The target is a type II toxin-antitoxin system HigB family toxin from Poribacteria bacterium: MRIDRENELAKFAERHPNTRASLNHWAQLMREGSFKSIIELREAFGRVAPVKVRPKRFNRDSITLTVFNISGNDARLIAVVHYAKQVVIIDQVLTHDEYDTGNWRK

The starting design is a 73-residue minibinder: DDDIDEFIKSILKIAKKKSKDPDEIIKLLEKAYKQIEKSKDMDPDFKFFILLRLDRIINAIEQNKDFFKEFED

Co-folded model of the target and the binder:
């Protein structure tokens, strides 16, 4: 799959070097793979969850973000996945504590 | 190299050039949001992510209006 905004991984890894190897592995596996559903993502990446959010200006519409657990609980990778186009757009990479605040949903 | 990030940067640059008032910046960004939302020529996935990013940026400015006012002087 093609990865957009991949530089977000390097930025996070600079702040959290212990996550670099796992983020690089995620990127390699994503580039080399062709995943057609959340089920196939879970088979390859383990803990992957769909999360619905309702952005204020999307007027009653919810959207689905895909959340990957990286390095156990060291990081959360939040992305928009377009299965038909085979594109993953990285939204944010967060620490476990940043993710648990829920601010990334807003 | 990321077209999404460059598109957002251009919108922000235009808004910040026109005003330093957070309320005016919000109005300009909401106008840009509506113009992009109505666009039929943009790739739907690119458009979707641009709108998501703008929504988050506008929310962040709204939550920090008092912080911006302190920097005007």
């Amino acid at each position: 799959m093609r990865i957009d905004r991949e530089n977000e991984l390097a930025k996070f890894a600079e702040r959290h070097p212990n996550t670099r190897a796992s983020l690089n592995h995620w990127a390699q596996l994503m580039r080399e793979g062709s995943f057609k559903s959340i089920i196939e993502l879970r088979e390859a990446f383990g803990r992957v969850a769909p999360v619905k959010v309702r952005p204020k200006r999307f007027n009653r519409d919810s959207i689905t973000l895909t959340v990957f657990n990286i390095s156990g609980n060291d990081a959360r990778l939040i992305a928009v996945v377009h299965y038909a186009k085979q594109v993953v757009i990285i939204d944010q990479v967060l620490t476990h504590d940043e993710y648990d605040t829920g601010n990334w949903r807003k | 190299d990321d077209d999404i990030d460059e598109f957002i940067k251009s919108i922000l640059k235009i808004a910040k050039k026109k005003s330093k008032d957070p309320d005016e910046i919000i109005k300009l960004l909401e106008k840009a949001y509506k113009q992009i939302e109505k666009s039929k020529d943009m790739d739907p996935d690119f458009k979707f992510f641009i709108l998501l990013r703008l929504d988050r940026i506008i929310n962040a400015i709204e939550q920090n209006k008092d912080f911006f006012k302190e920097f005007e002087d």

The site spans strand residues of the target, including I63, V80, H82, I89 and D91, a loop running from P55 to N59, and outlying residues such as R5 and K106. The binder presents mainly its third helix, with help from the first and second. All structures and binding effects described here come from computation rather than experiment. Each variant is built on and compared with the current lead, the best design so far, and replacements always refer to the binder.

The first variant combines D55->G, E62->D and Q63->F, and is a poorer predicted binder. In the starting design, binder D55 hydrogen-bonds to the backbone of target K56 and R57 and forms a salt bridge with R57. Binder E62 pairs with both basic residues, while Q63 only grazes target K106. The variant cannot be placed reliably, so its contacts are unknown. Glycine removes a side chain and tends to weaken helices, and aspartate shortens an acid's reach, but the causes cannot be separated.

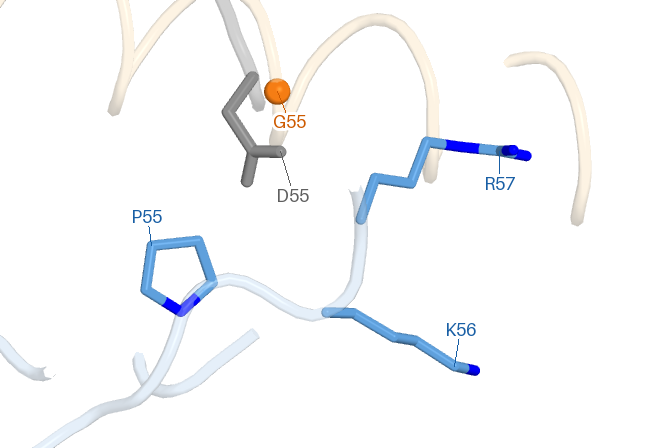
D55->G beside target P55, K56 and R57, with the old side chain in gray, the new in orange and target residues in blue. Here and below, any dashes link polar atoms that lie close in one sampled model; the text goes by what most predictions agree on, which may be fewer bonds.

D2->Q, D5->S and D55->G together come out behind in the prediction. Binder D2 has no lasting contact to lose, but D5 forms a salt bridge with target R5. Again no trustworthy binding geometry emerges. The shared glycine is a reasonable suspect, although it is never tested alone.

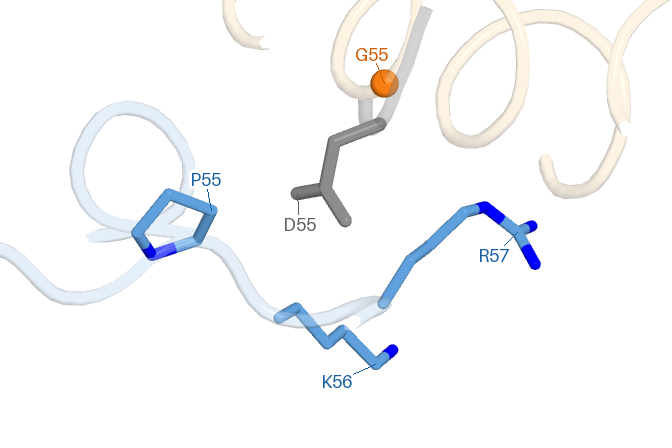
D55->G with target P55, K56 and R57.

A32->I leaves predicted binding about the same. Neither side chain at this second-helix position keeps contact with the target, so the extra bulk apparently has nothing to engage. A new contact between binder R56 and target K106 brings no clear benefit.

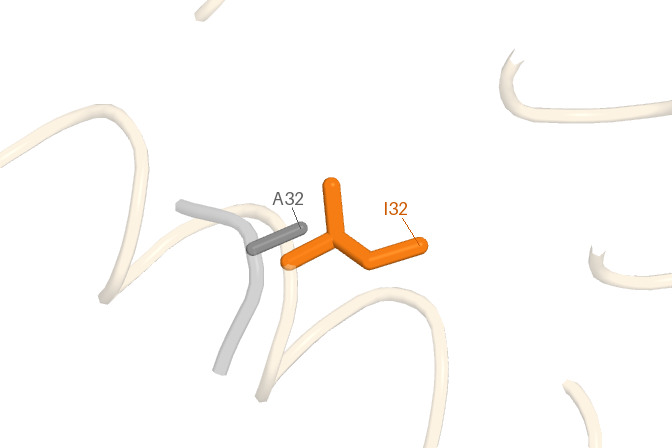
A32->I, with no target residue near enough to draw.

Pairing D45->S with L52->E is predicted to destabilize the complex. In the current lead, binder D45 hydrogen-bonds to target H82 and pairs with K85, while binder L52 rests against target P55, F58 and I63. The variant's placement is too uncertain to interpret. Burying a charge among those nonpolar residues would probably be costly, though the serine may also contribute.

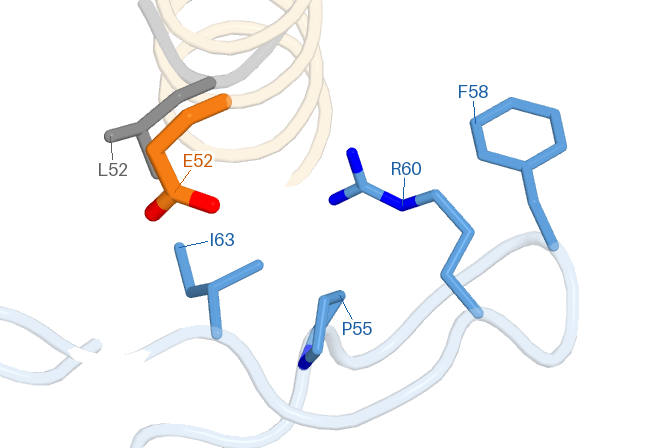
L52->E near target P55, F58, R60 and I63.

D45->L alone is a far better predicted binder and becomes the current lead. The hydrogen bond to target H82 and the salt bridge to K85 give way to nonpolar contact with H82, V87 and I89. Binder R56 also reaches target K106. The likely lesson is that this patch suits a hydrophobic side chain: an aspartate must shed water to approach it, whereas leucine benefits from being buried. A salt bridge does not prove that a position is well filled.

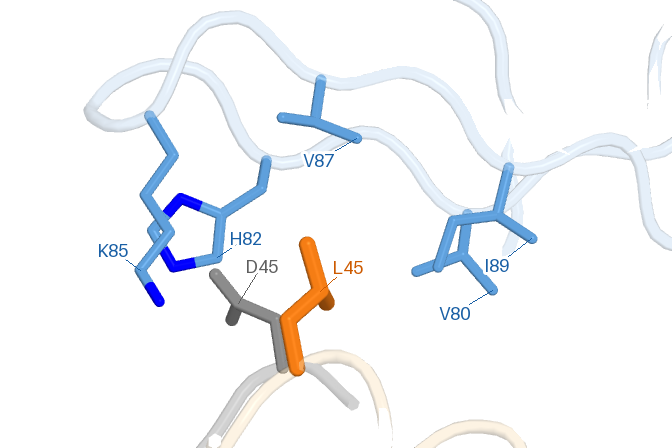
D45->L among target V80, H82, K85, V87 and I89.

With F48->Q and Q63->E, the design comes out behind in the prediction. The ring of binder F48 lies against target F58, I63 and V80, but glutamine keeps only I63. Binder L51 also loses target F58, and binder Y33 shifts from R57 to F58. Position 63 merely brushes the target before and after, so the loss of the ring is the likelier cause.

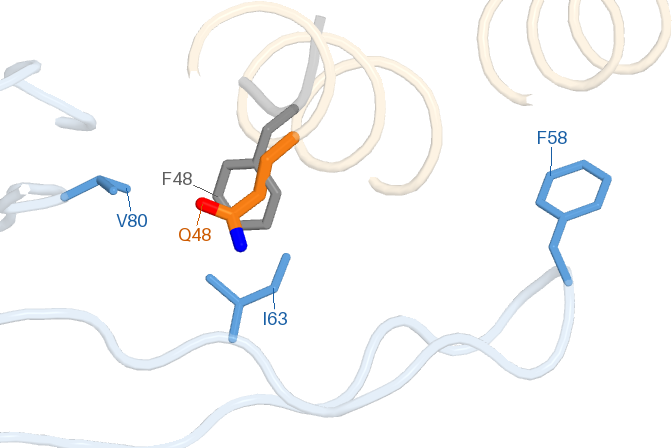
F48->Q facing target F58, I63 and V80.

The combination D43->K, F48->A and L51->F is a much poorer predicted binder. Binder D43 in the current lead pairs with target K85, whereas lysine there sits near the like-charged target R2. Alanine at 48 scarcely reaches target I63, and phenylalanine at 51 meets target R60 instead of F58. The new ring thus does not appear to fill the space left by the old one. Charge reversal and disrupted packing may both matter.

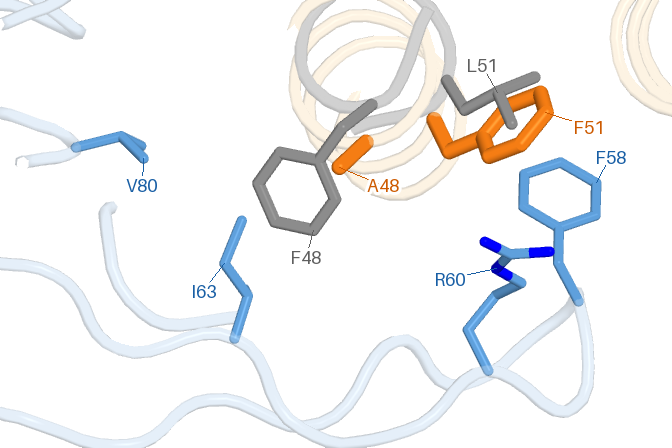
F48->A and L51->F with target F58, R60, I63 and V80.

F49->V with D55->N is predicted to stabilize the complex, and this variant becomes the current lead. Valine keeps only target I89 from the phenylalanine's contacts with R5, V80, I89 and D91. Binder R53 now lies against target R5 and hydrogen-bonds to the backbone of D91, perhaps using the freed space. Asparagine at 55 gives up the salt bridge but still hydrogen-bonds to target R57 and adds the backbone of K106. An amide can both donate and accept hydrogen bonds, which may suit exposed backbone. Neither replacement can be credited alone.

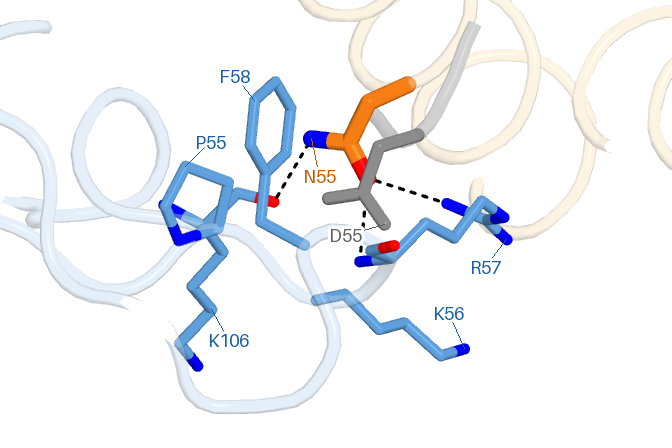
D55->N beside target P55, K56, R57, F58 and K106.

R53->M yields a poorer predicted binder. Binder R53 forms a salt bridge and a backbone hydrogen bond with target D91, while methionine merely touches that residue. Contact with target R5 is lost as well. The polar bonds to D91 seem to outweigh any repulsion between the two arginines, so here a hydrophobic side chain is a poor trade.

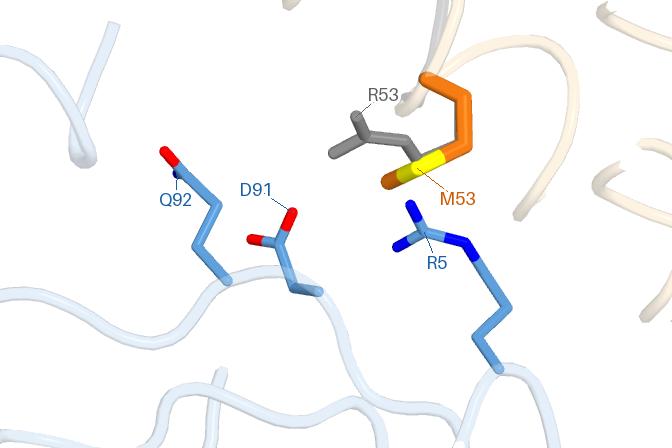
R53->M near target R5, D91 and Q92.

D2->S, Y33->F and E37->R jointly come out ahead in the prediction and are carried forward as the current lead. Serine at 2 turns a like-charge encounter with target D4 into a hydrogen bond and stays against R5. Phenylalanine at 33 loses the tyrosine's hydrogen bond to the backbone of target R57 but contacts both R57 and F58. Arginine at 37 now bonds to that backbone, where glutamate had no lasting contact. Binder L52 loses target F58. Relieved repulsion and a better fit around the loop are both plausible contributors.

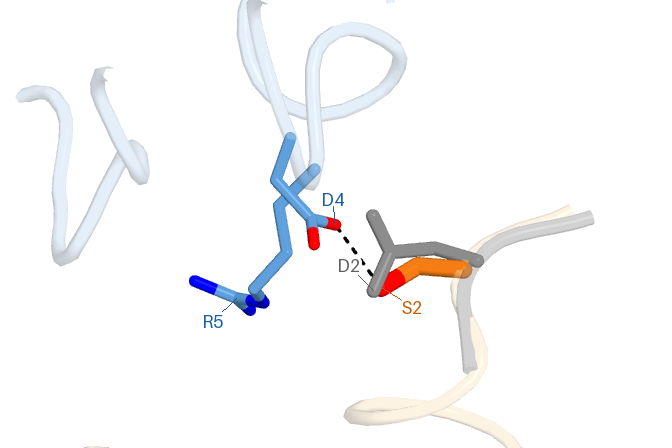
D2->S next to target D4 and R5.

N55->Y plus E62->Q is predicted to destabilize the complex severely. Tyrosine leans on target R57 without the asparagine's hydrogen bonds to R57 and K106. Glutamine at 62 no longer engages the target, forfeiting the salt bridges to K56 and R57. Farther away, binder D43, L45 and F48 lose target K85, I89 and V80, respectively. Removing polar anchors at the loop may unsettle the whole helix, although the two effects are not separated.

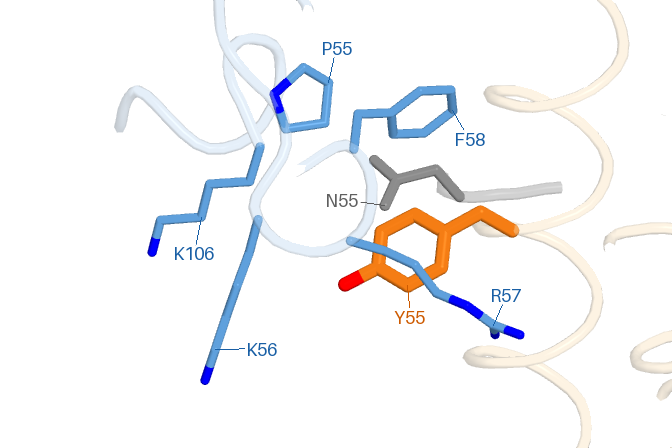
N55->Y with target P55, K56, R57, F58 and K106.

I58->L makes no appreciable difference in the prediction. Both side chains rest against target R57, suggesting that either shape can cover the arginine. The current lead keeps isoleucine.

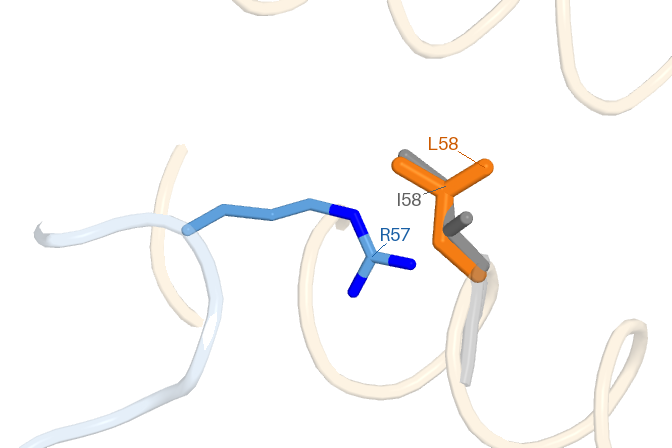
I58->L against target R57.

E30->D with F68->Y leaves predicted stability essentially unchanged. The shorter acid at 30 barely reaches target R57, with which glutamate forms a salt bridge, and position 68 stays clear of the target. Binder R56 also loses a hydrogen bond to target Q92. The contacts do not explain why these losses cost so little.

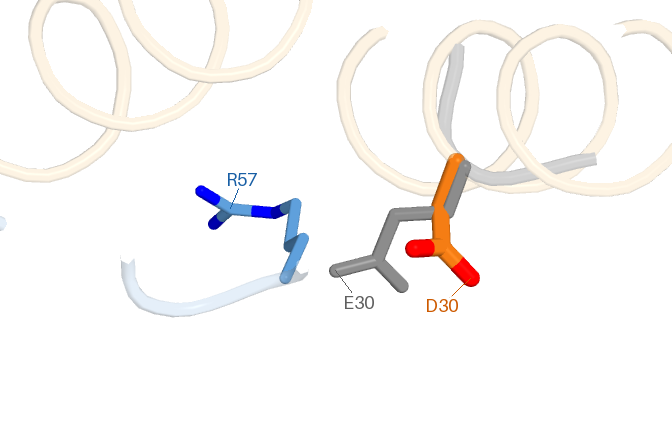
E30->D near target R57.

K16->A, I26->V and E30->D come out level with the current lead in the prediction. Binder positions 16 and 26 make no sustained target contact, and this time D30 retains the salt bridge to target R57. Since the outcome is similar with or without that bridge, it is probably a minor contributor.

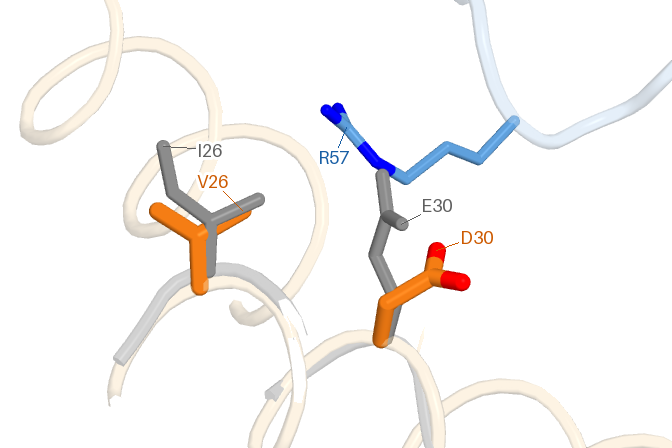
E30->D and I26->V, shown with target R57.

Q63->E alone is neither a better nor a poorer predicted binder. Both residues just skim target N103. Although the background differs, this supports the inference that F48->Q caused the earlier setback in which the two appeared together.

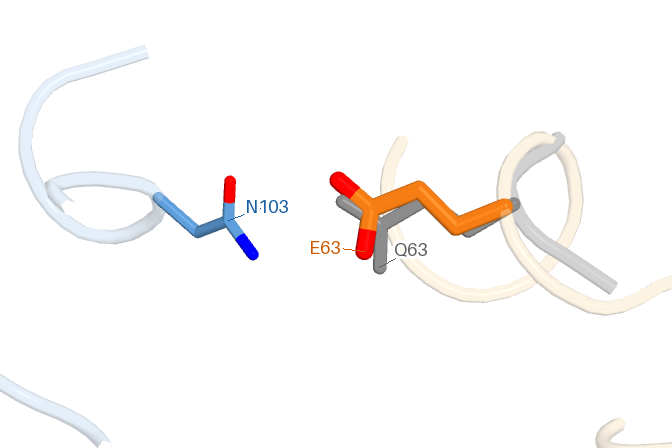
Q63->E beside target N103.

R37->K, Q63->E and D73->N have little net effect on predicted binding, and are not retained. Lysine at 37 loses the hydrogen bond to the backbone of target R57 and only grazes R57 and N59. Binder position 63 remains marginal, and 73 stays off the interface. The arginine's hydrogen bond therefore looks dispensable.

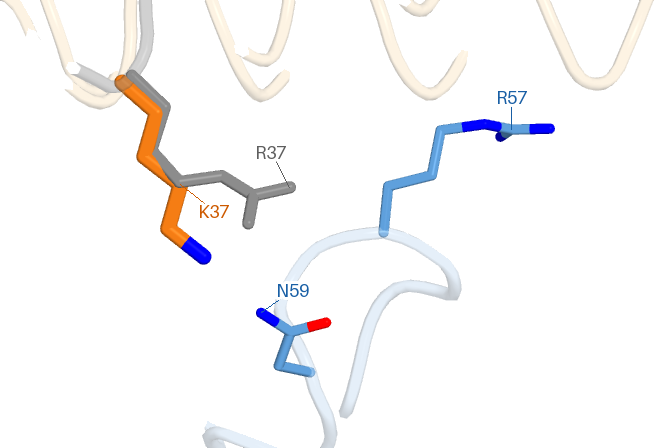
R37->K near target R57 and N59.

The best design overall carries D2->S, Y33->F, E37->R, D45->L, F49->V and D55->N. It is a far better predicted binder than the starting design, and its interface is modelled with confidence.

Its sequence is: DSDIDEFIKSILKIAKKKSKDPDEIIKLLEKAFKQIRKSKDMDPLFKFVILLRLNRIINAIEQNKDFFKEFED

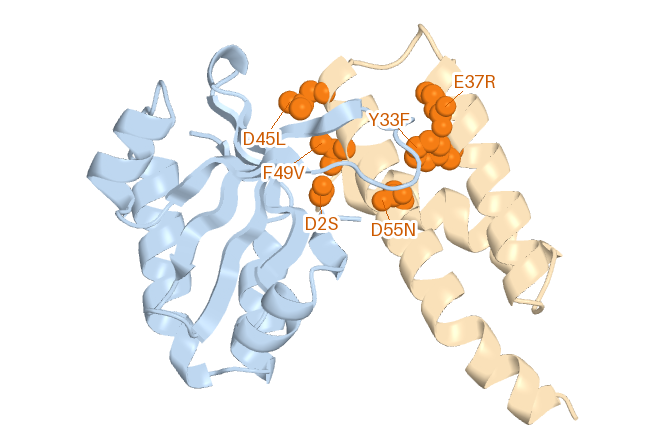
The final complex, with the target in pale blue, the binder in pale orange and side chains that differ from the start as orange spheres.

Against this target, the predictions favor a helix with a hydrophobic stretch followed by well-placed polar groups. The clearest preference is for leucine over aspartate at binder position 45, against target H82 and I89. The favored design also keeps a large nonpolar side chain, F48, against target F58, I63 and V80, accompanied by V49, L51 and L52. Target D91 is best served by arginine at 53, with binder R56 also pairing with it.

At the target's K56 and R57 loop, the predictions favor a compact hydrogen-bonding residue at binder position 55 and glutamate at 62, with F33 covering target R57 and F58. Serine at binder position 2 appears compatible with target D4, and aspartate at 43 with target K85. Binder positions 30, 37, 58 and 63 tolerate the conservative replacements tried.

The predictions argue against methionine at 53. With less certainty, because these replacements come in combinations, they also argue against a small or polar residue at 48, glutamate at 52, lysine at 43, glycine or tyrosine at 55, and loss of the charge at 62.